User: The target is a TetR family transcriptional regulator from Hyphomicrobiales: MGRHSLRERFIESGVMTLHQRGFFGVGVREICAEANAPQGSFINHFGSKEAFAVAVLDRYFERTEAIIAATLGDDTRTAMDRLTAYFDVITDALAGAGWRHGCMISNMSLEAAEHSDLIRGRLEQIFASLTQHFSAGIRAAQAAGSVRADLDPDELADVLLSSWHGAMLRMKVERSSKAIDRFKRVMLSTLLIPPASEPAPNPGHA

The starting antibody Fv, with heavy (HC) and light (LC) chains each numbered sequentially: VH: EVQLQQSGPELVKPGASVKMSCKASGYTFTSAYMNWVKQSHGKSLEWIGRIDPENGDAFYNQKFKGKATLTVDKSSRTAHMELRSLTSADSALYFCVREKLANMKYSDYWGQGTTVTVSS VL: DILLTQSPAILSVSPGERVSFSCRASQSVLPLLHWYQQRTNGSPRLVIKYVRQLESGIPSRFSGSGSGTDFTLSINSVESEDIADYYCQQVFDFPWTFGGGTKLEIK

Predicted structure:
């Protein structure tokens, strides 16, 4: 049995527990019990709880990257529909979870970035990657005429993502879709849309 | 063009081990995960595990822990799977399968398969 | 493990007919579900990725759809070259799992 199979069990367990309970809400003992593994083996594989959290963030982000490919990368959709599909897929998952837990990336940013340079550094890379994907999607939508072309796509991507993560933060407190619904209406249906003096192309009809 | 060339059929005795290979060409070997899939009689498909060729990290389906070992050789662009303590239940067709880059989580190229026959 | 149940086990249709393959998941896997075709003595070949996206080189008569836990592969006008086994696969959670397959036959 290879050393790597136990490491993967720890990471699988960590994706669930850190998403639900946060970095400070679960201890190494609990992580080991959930993985059905000796406590000494945890240090051998990760060295620290912080390094473990980074590995867990990486695994969580793998699913996010696959969702990006399935939505922003869906060439069968219009450019605007690709952007909308990303948020709709995540919204369905949030509804299924009862509007709880939110996004591990934003949760960890709030909880752990002040306490760990290692976690903060990895989160910085993850946010940069998210911005790059959304900026490319926004550029495509600007070229198609469905998103306003008078503003910088990198800046629009940053604001869109910040607003989305803020909406999920509110969702967790309110235990409802209200903040998510507001985000979709205000950001996707108004602020991103070209000014009224130019008719939107058909793909821009959201 | 992307190709995954697997080693030839194996006829082995119960209790033995077998090591099969999957030589990749037509892409950057370390940029994509390599997965292994078992196809049993009756045509059922089972995911065995995956390996990251960059660092050799392997992740296994629990059902195959202790049975299968995945390794890579970057210099020859070859992935390997070893099956040990063979029984008749291990008689099957085994595929290596490329998982598309950047954690896209889909399998776009399959090897031709390696048949393992464990004599009863 | 996430169970994928494909039904029926065998579909038998005439050339030119529309056919649909069903895959039901034990929990939501949207949008991380794929469809593969395997002809006799061949390797599986990706047909549809991410529920609805047609893989390059696959004829446009193939399409995919799904919501929640129920997923469908469709061929809108079956041709003799479509005789094969069809499998769904989820990649939402480890271990990745496949459905049991549906065999397409032409009358």
């Amino acid at each position: 049995m290879g050393r790597h199979s136990l490491r993967e069990r720890f990471i699988e367990s960590g994706v669930m527990t850190l998403h639900q309970r946060g970095f400070f809400g679960v201890g190494v003992r609990e992580i080991c019990a959930e993985a059905n593994a000796p406590q000494g083996s945890f240090i051998n594989h990760f060295g620290s709880k912080e390094a473990f959290a980074v590995a867990v963030l990486d695994r969580y982000f793998e699913r996010t990257e696959a969702i990006i490919a399935a939505t922003l990368g869906d060439d069968t959709r219009t450019a605007m529909d690709r952007l909308t599909a990303y948020f709709d897929v995540i919204t369905d998952a949030l509804a299924g979870a009862g509007w709880r837990h939110g996004c591990m990336i934003s949760n960890m940013s709030l909880e752990a970035a002040e306490h760990s340079d290692l976690i903060r550094g990895r989160l910085e890379q993850i946010f940069a990657s998210l911005t790059q994907h959304f900026s490319a999607g926004i550029r495509a939508a600007q070229a198609a005429g469905s998103v306003r072309a008078d503003l910088d796509p990198d800046e629009l991507a940053d604001v869109l993502l910040s607003s989305w993560h803020g909406a999920m933060l509110r969702m967790k407190v309110e235990r409802s879709s209200k903040a998510i619904d507001r985000f979709k209406r205000v950001m996707l249906s108004t602020l991103l849309i070209p000014p009224a003096s130019e008719p939107a192309p058909n793909p821009g009809h959201a | 063009e992307v190709q995954l060339q697997q080693s030839g059929p194996e006829l082995v005795k119960p209790g033995a081990s077998v090591k099969m290979s999957c030589k990749a060409s037509g892409y950057t070997f370390t940029s994509a995960y390599m997965n292994w899939v078992k196809q049993s009689h009756g045509k059922s498909l089972e995911w065995i595990g995956r390996i990251d060729p960059e660092n050799g990290d392997a992740f296994y389906n629990q059902k195959f822990k202790g049975k299968a070992t995945l390794t890579v050789d970057k210099s020859s662009r070859t992935a390997h799977m070893e099956l040990r303590s063979l029984t008749s239940a291990d008689s099957a067709l085994y595929f290596c399968v490329r998982e598309k880059l950047a954690n896209m989580k889909y399998s776009d190229y399959w090897g031709q398969g390696t048949t393992v026959t464990v004599s009863s | 493990d996430i169970l994928l149940t494909q039904s029926p086990a065998i579909l038998s249709v005439s050339p030119g007919e529309r056919v649909s393959f069903s895959c039901r998941a034990s929990q939501s896997v949207l949008p991380l579900l794929h469809w593969y075709q395997q002809r006799t003595n061949g390797s599986p070949r990706l047909v549809i990725k991410y529920v609805r996206q047609l893989e390059s080189g696959i004829p446009s008569r193939f399409s995919g759809s799904g919501s929640g836990t129920d997923f469908t592969l469709s061929i809108n006008s079956v041709e003799s070259e479509d005789i094969a086994d069809y499998y769904c696969q989820q990649v939402f959670d480890f271990p990745w799992t496949f459905g049991g397959g549906t065999k397409l036959e032409i009358k």

Model: Every structure and binding outcome here is predicted by modelling the complex, not measured.

User: The first trial is HC G56Q, in CDR-H2, where Gly56 has no steady target contact. Does it help or harm binding?

Model: Neither, by prediction, so the starting design remains the current lead. Gln56 only grazes target His4, probably too little to matter. Elsewhere, HC Lys105 gains a salt bridge to target Glu62, while HC Asn103 loses its hydrogen bond to target Glu65.

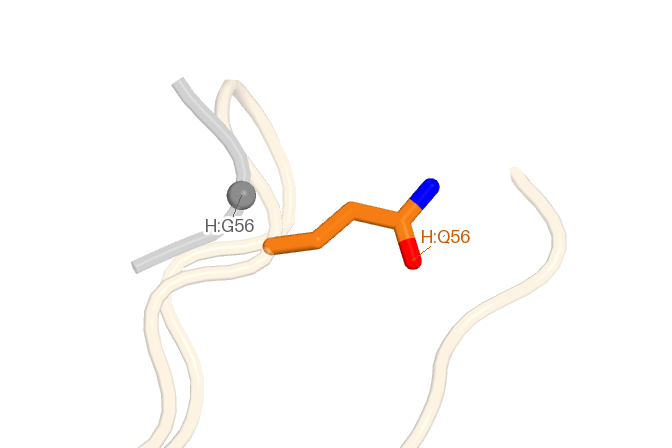
HC G56Q, with the old side chain gray and the new one orange; target residues, blue in close-ups, are too distant to appear here. The close-ups each come from a single predicted structure, whose polar contacts are dashed; a bond that most other predictions lack is treated as absent in the text.

User: In CDR-L3, Asp93 forms a salt bridge with target Arg63, and Phe94 rests against target Arg59. Does LC D93E + F94V strengthen or weaken the complex?

Model: It is predicted to weaken it, and the pair is dropped. No reliable binding arrangement emerges. Glutamate keeps the charge but lengthens the reach, and valine removes an aromatic face; either could be responsible.

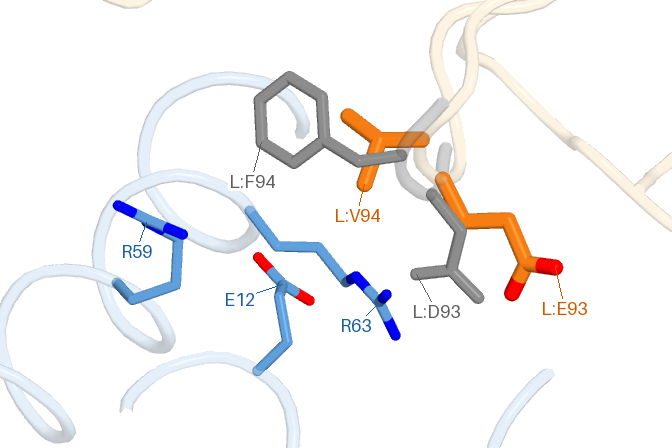
LC D93E + F94V beside target Glu12, Arg59 and Arg63.

User: Arg50 in CDR-H2 pairs with target Glu62 but sits near the like charge of target Arg59. With HC R50G, would the binder hold on more firmly?

Model: No, less firmly in the prediction, with no dependable pose. Losing the salt bridge and the side chain's bulk probably costs more than relieving the repulsion gains. Arg50 stays.

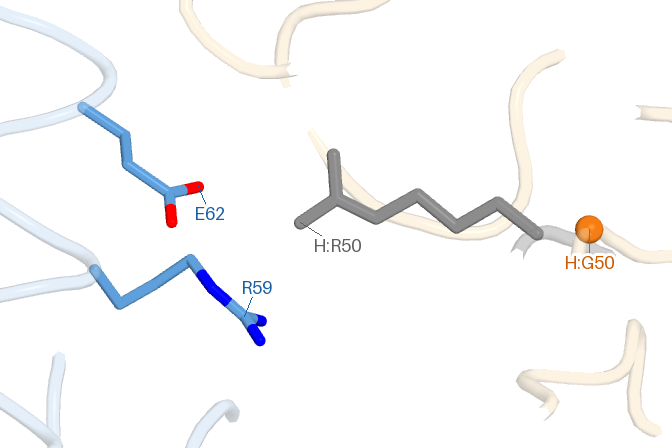
HC R50G with target Arg59 and Glu62.

User: I only want replacements that improve binding. Does LC F94E, replacing the ring against target Arg59, qualify?

Model: It doesn't; predicted binding goes down, and the complex cannot be modelled with confidence. Glutamate could in principle pair with arginine, but it gives up the ring's broad packing surface and may be repelled by nearby target Glu12.

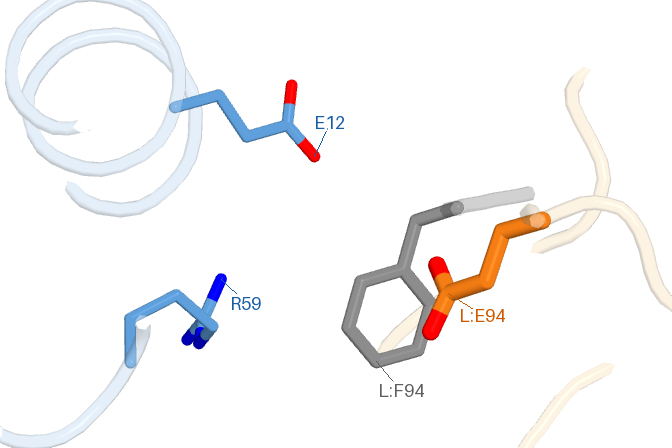
LC F94E with target Glu12 and Arg59.

User: Gln53 in CDR-L2 hydrogen-bonds to the backbone of target Ala70 and lies against target Asp74. Tell me if LC Q53R compromises binding.

Model: Yes, predicted binding is compromised, so Gln53 stays. The binder's placement becomes uncertain. Despite the acidic neighbor, arginine may be too long to preserve the backbone hydrogen bond where the target's helix gives way to a loop.

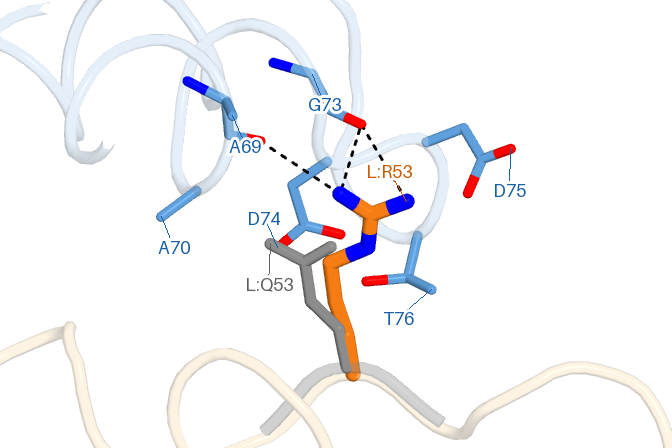
LC Q53R near target Ala69, Ala70 and Gly73 through Thr76.

User: Would LC D93G, which removes the acid paired with target Arg63, leave the binder binding any differently from the current lead?

Model: Yes, more weakly, according to the model, which finds no convincing pose. Here the replacement stands alone, suggesting that the salt bridge matters, although glycine could also loosen CDR-L3. Asp93 is retained.

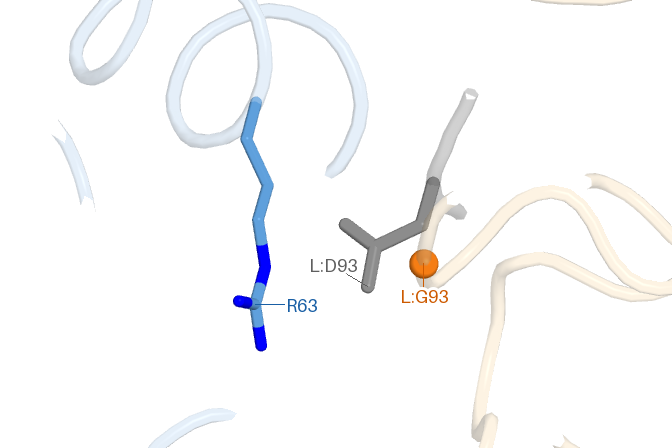
LC D93G with target Arg63.

User: Phe59 in CDR-H2 sits against target Glu8 and Glu12. Does HC F59Y help or harm?

Model: Neither, really: predicted binding is about level, and Phe59 stays. Tyrosine keeps that packing and adds a hydrogen bond to target Glu12. The bond may merely repay the cost of taking water away from the two polar groups.

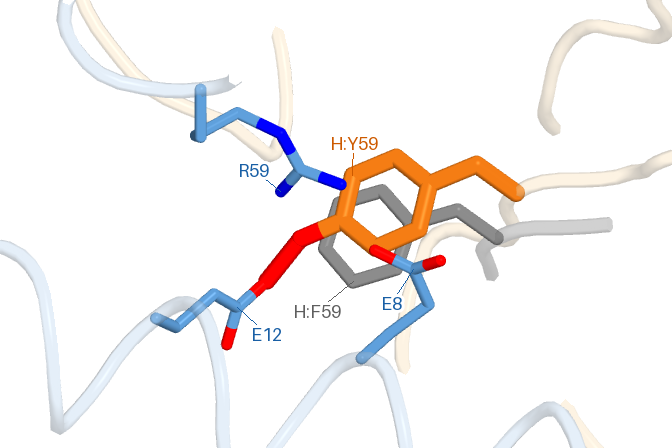
HC F59Y with target Glu8, Glu12 and Arg59.

User: Pro31 in CDR-L1 nestles against target Ala70 and Val89. Phe92 in CDR-L3 leans on target Arg63 and hydrogen-bonds to it through its own backbone. Does LC P31Y + F92R strengthen or weaken the complex?

Model: The prediction is a weaker complex with no trustworthy pose, so neither is kept. Tyrosine may crowd a hydrophobic patch that suits compact proline, and Arg92 would put a positive charge beside target Arg63. Their effects cannot be separated.

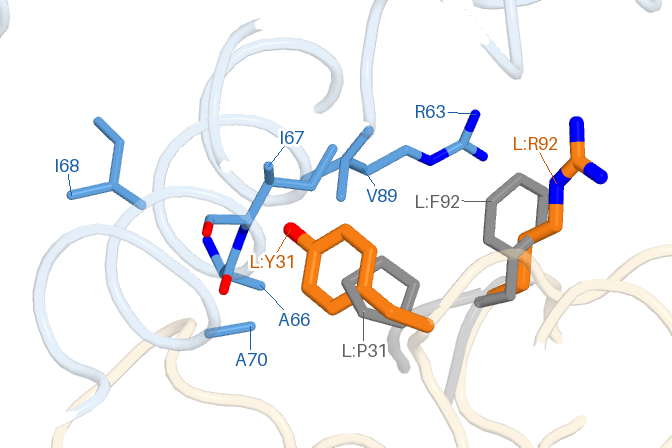
LC P31Y + F92R laid onto the earlier design's pose, with target Arg63, Ala66, Ile67, Ile68, Ala70 and Val89.

User: Asn103 in CDR-H3 contacts target Glu62 and hydrogen-bonds to target Glu65. Would HC N103K give a firmer hold?

Model: No, the expected hold is about as firm as before, and the current lead stands. Lys103 just brushes target Glu65 and Ala66, forming no salt bridge. Since losing asparagine's contacts costs little, this position probably contributes modestly.

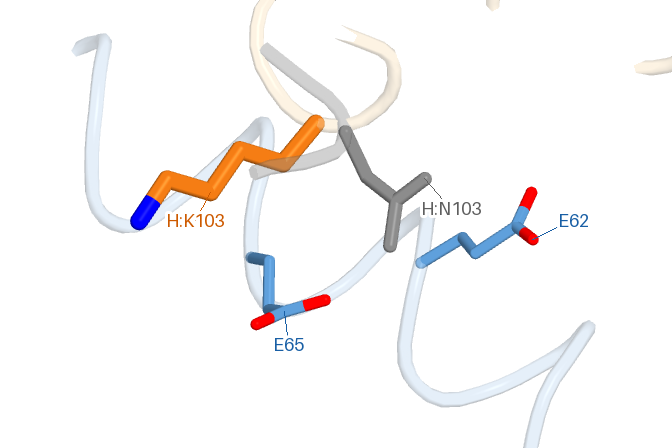
HC N103K with target Glu62 and Glu65.

User: LC F94Y adds a hydroxyl to the ring lying on target Arg59. Does that qualify as an improvement?

Model: It qualifies; predicted binding goes up by a large margin, and this becomes the current lead. Tyr94 only skims target Glu12, Arg59 and Glu62, while HC Lys105 gains a salt bridge to Glu62. Unlike valine or glutamate, tyrosine preserves the ring, and its hydroxyl may suit these charged surroundings. The contacts don't explain the size of the gain, though: the same bridge appears with HC G56Q without net benefit.

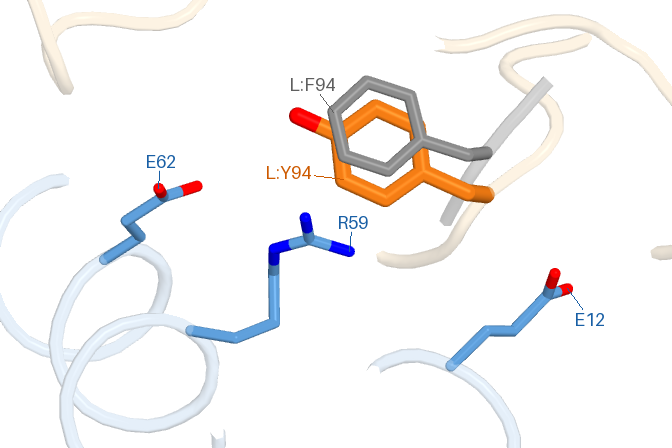
LC F94Y with target Glu12, Arg59 and Glu62.

User: In CDR-H3, Ala102 has no stable target contact and Met104 rests on target Ala69. Does HC A102K + M104R compromise binding?

Model: It doesn't; it strengthens predicted binding, and both join LC F94Y in the current lead. Lys102 makes no steady contact, and Arg104 only lightly meets target Ala66 and Ala69. Extra positive charge may complement this acidic stretch of the target, but the contacts offer no clear explanation, and neither replacement can take the credit alone.

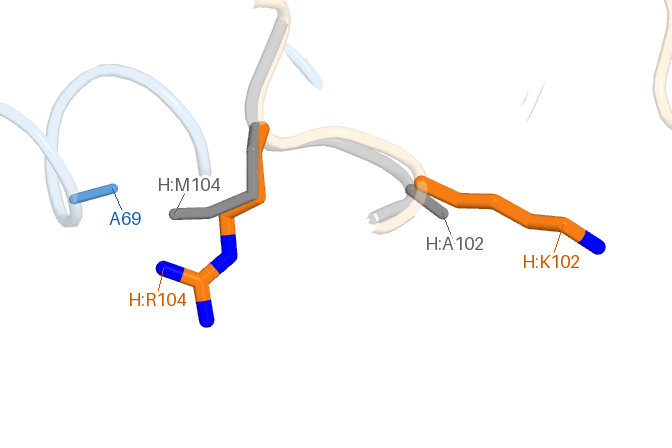
HC A102K + M104R with target Ala69.

User: Tyr33 in CDR-H1 grazes target Glu62, and Trp96 in CDR-L3 has no lasting target contact. Would HC Y33H + LC W96R bind any differently from the current lead?

Model: Yes, more weakly by prediction, so both are discarded. Neither new residue steadily touches the target. HC Arg50 and Lys105 lose their salt bridges to target Glu62, and LC Pro31 loses contact with target Ile67. LC Leu30 gains packing on target Ala93 and LC Gln53 a hydrogen bond to the backbone of target Ala69, apparently without compensating. One or both aromatics may brace the loops facing Glu62.

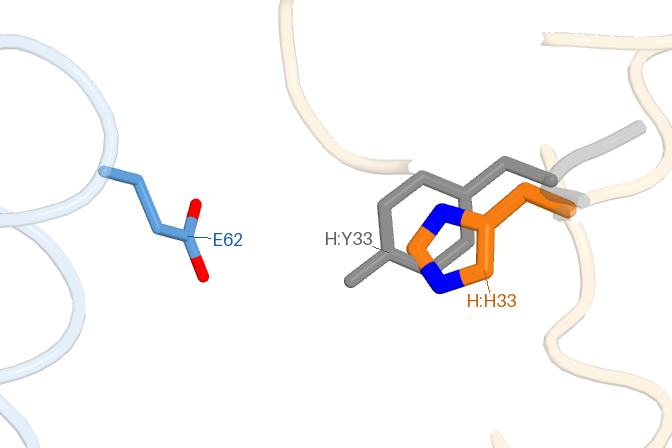
HC Y33H with target Glu62.

User: Val51 in CDR-L2 makes no regular contact with the target. Does LC V51T help or harm?

Model: Neither, in the model, and Val51 stays. Threonine is similar in size and also has no steady target contact, which probably explains the flat result.

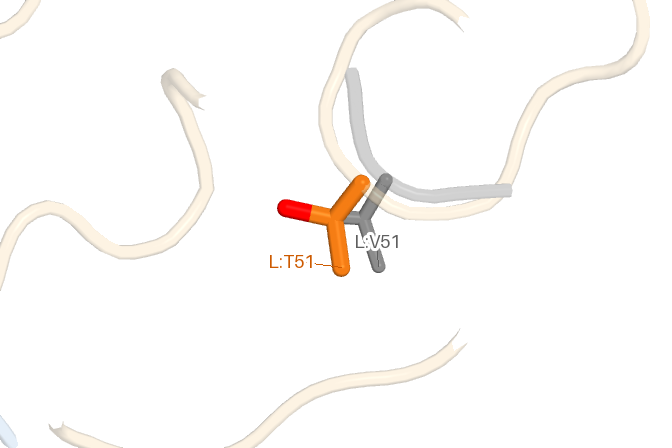
LC V51T, with no target residue close enough to draw.

User: Neither Lys100 nor Ser107 in CDR-H3 consistently touches the target. Does HC K100R + S107D strengthen or weaken the complex?

Model: It strengthens the predicted complex, and the pair enters the current lead. Neither new residue makes steady target contact, but others rearrange. HC Tyr33 gains a hydrogen bond to target Glu62, HC Asp57 a salt bridge to target Arg7, and HC Leu101 packing on target Glu65. HC Asn103 and Lys105 let go of Glu62. The effect seems indirect, perhaps a reshaping of CDR-H3, and cannot be assigned to either replacement.

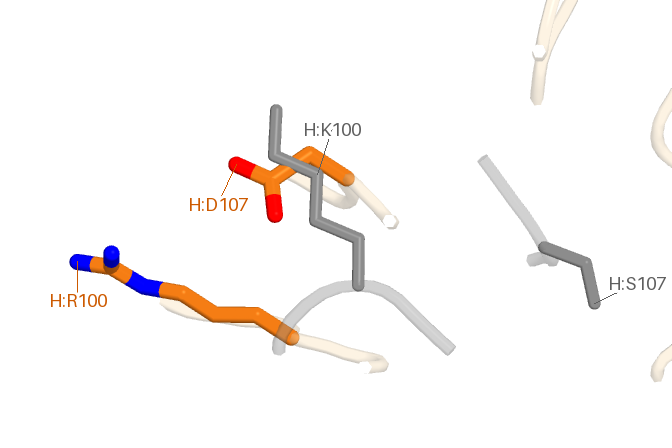
HC K100R + S107D, with no target residue near enough to show.

User: Which design is best overall, and what does this target want?

Model: The best combines LC F94Y with HC K100R + A102K + M104R + S107D. Its modelled interface is confident, and it is predicted to bind far better than the start: VH: EVQLQQSGPELVKPGASVKMSCKASGYTFTSAYMNWVKQSHGKSLEWIGRIDPENGDAFYNQKFKGKATLTVDKSSRTAHMELRSLTSADSALYFCVRERLKNRKYDDYWGQGTTVTVSS VL: DILLTQSPAILSVSPGERVSFSCRASQSVLPLLHWYQQRTNGSPRLVIKYVRQLESGIPSRFSGSGSGTDFTLSINSVESEDIADYYCQQVFDYPWTFGGGTKLEIK

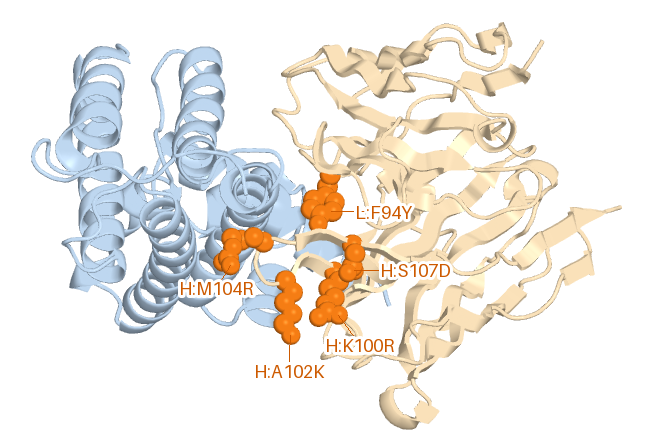
The whole final complex, with the target pale blue, the binder pale orange and the changed side chains as orange spheres.

Around the target's helical Arg59, Glu62 and Arg63, the predictions favor aromatic rings and matched charges. LC Tyr94, the largest predicted gain, now lies on Arg59 and hydrogen-bonds to Glu62, which also engages HC Tyr33 and Arg50. Arg63 takes an acid, LC Asp93, and a ring, LC Phe92.

On the hydrophobic patch of target Ala66, Ile67, Ala70, Val89 and Ala93, they favor keeping nonpolar LC Leu30, Pro31 and Leu32, with LC Tyr50 over Ala69 and Ala70. In the final model, the long side chain of HC Arg104 reaches target Ile68, Leu72 and His133.

At the following target loop, they favor positive partners, LC Arg52 for Asp74 and HC Lys105 for Asp75, alongside neutral LC Gln53 bonding to the helix-end backbone. Near the target's N-terminus, HC Asp57 pairs with Arg7, and either phenylalanine or tyrosine at HC 59 covers Glu8 and Glu12.

The predictions argue against stripping the charged side chain from HC Arg50 or LC Asp93, removing the ring at LC 94, or placing arginine at LC 53. They also disfavor LC P31Y + F92R and HC Y33H + LC W96R, each judged only as a pair. A nearby opposite charge does not guarantee better predicted binding, and CDR-H3 positions that never steadily touch the target can still matter.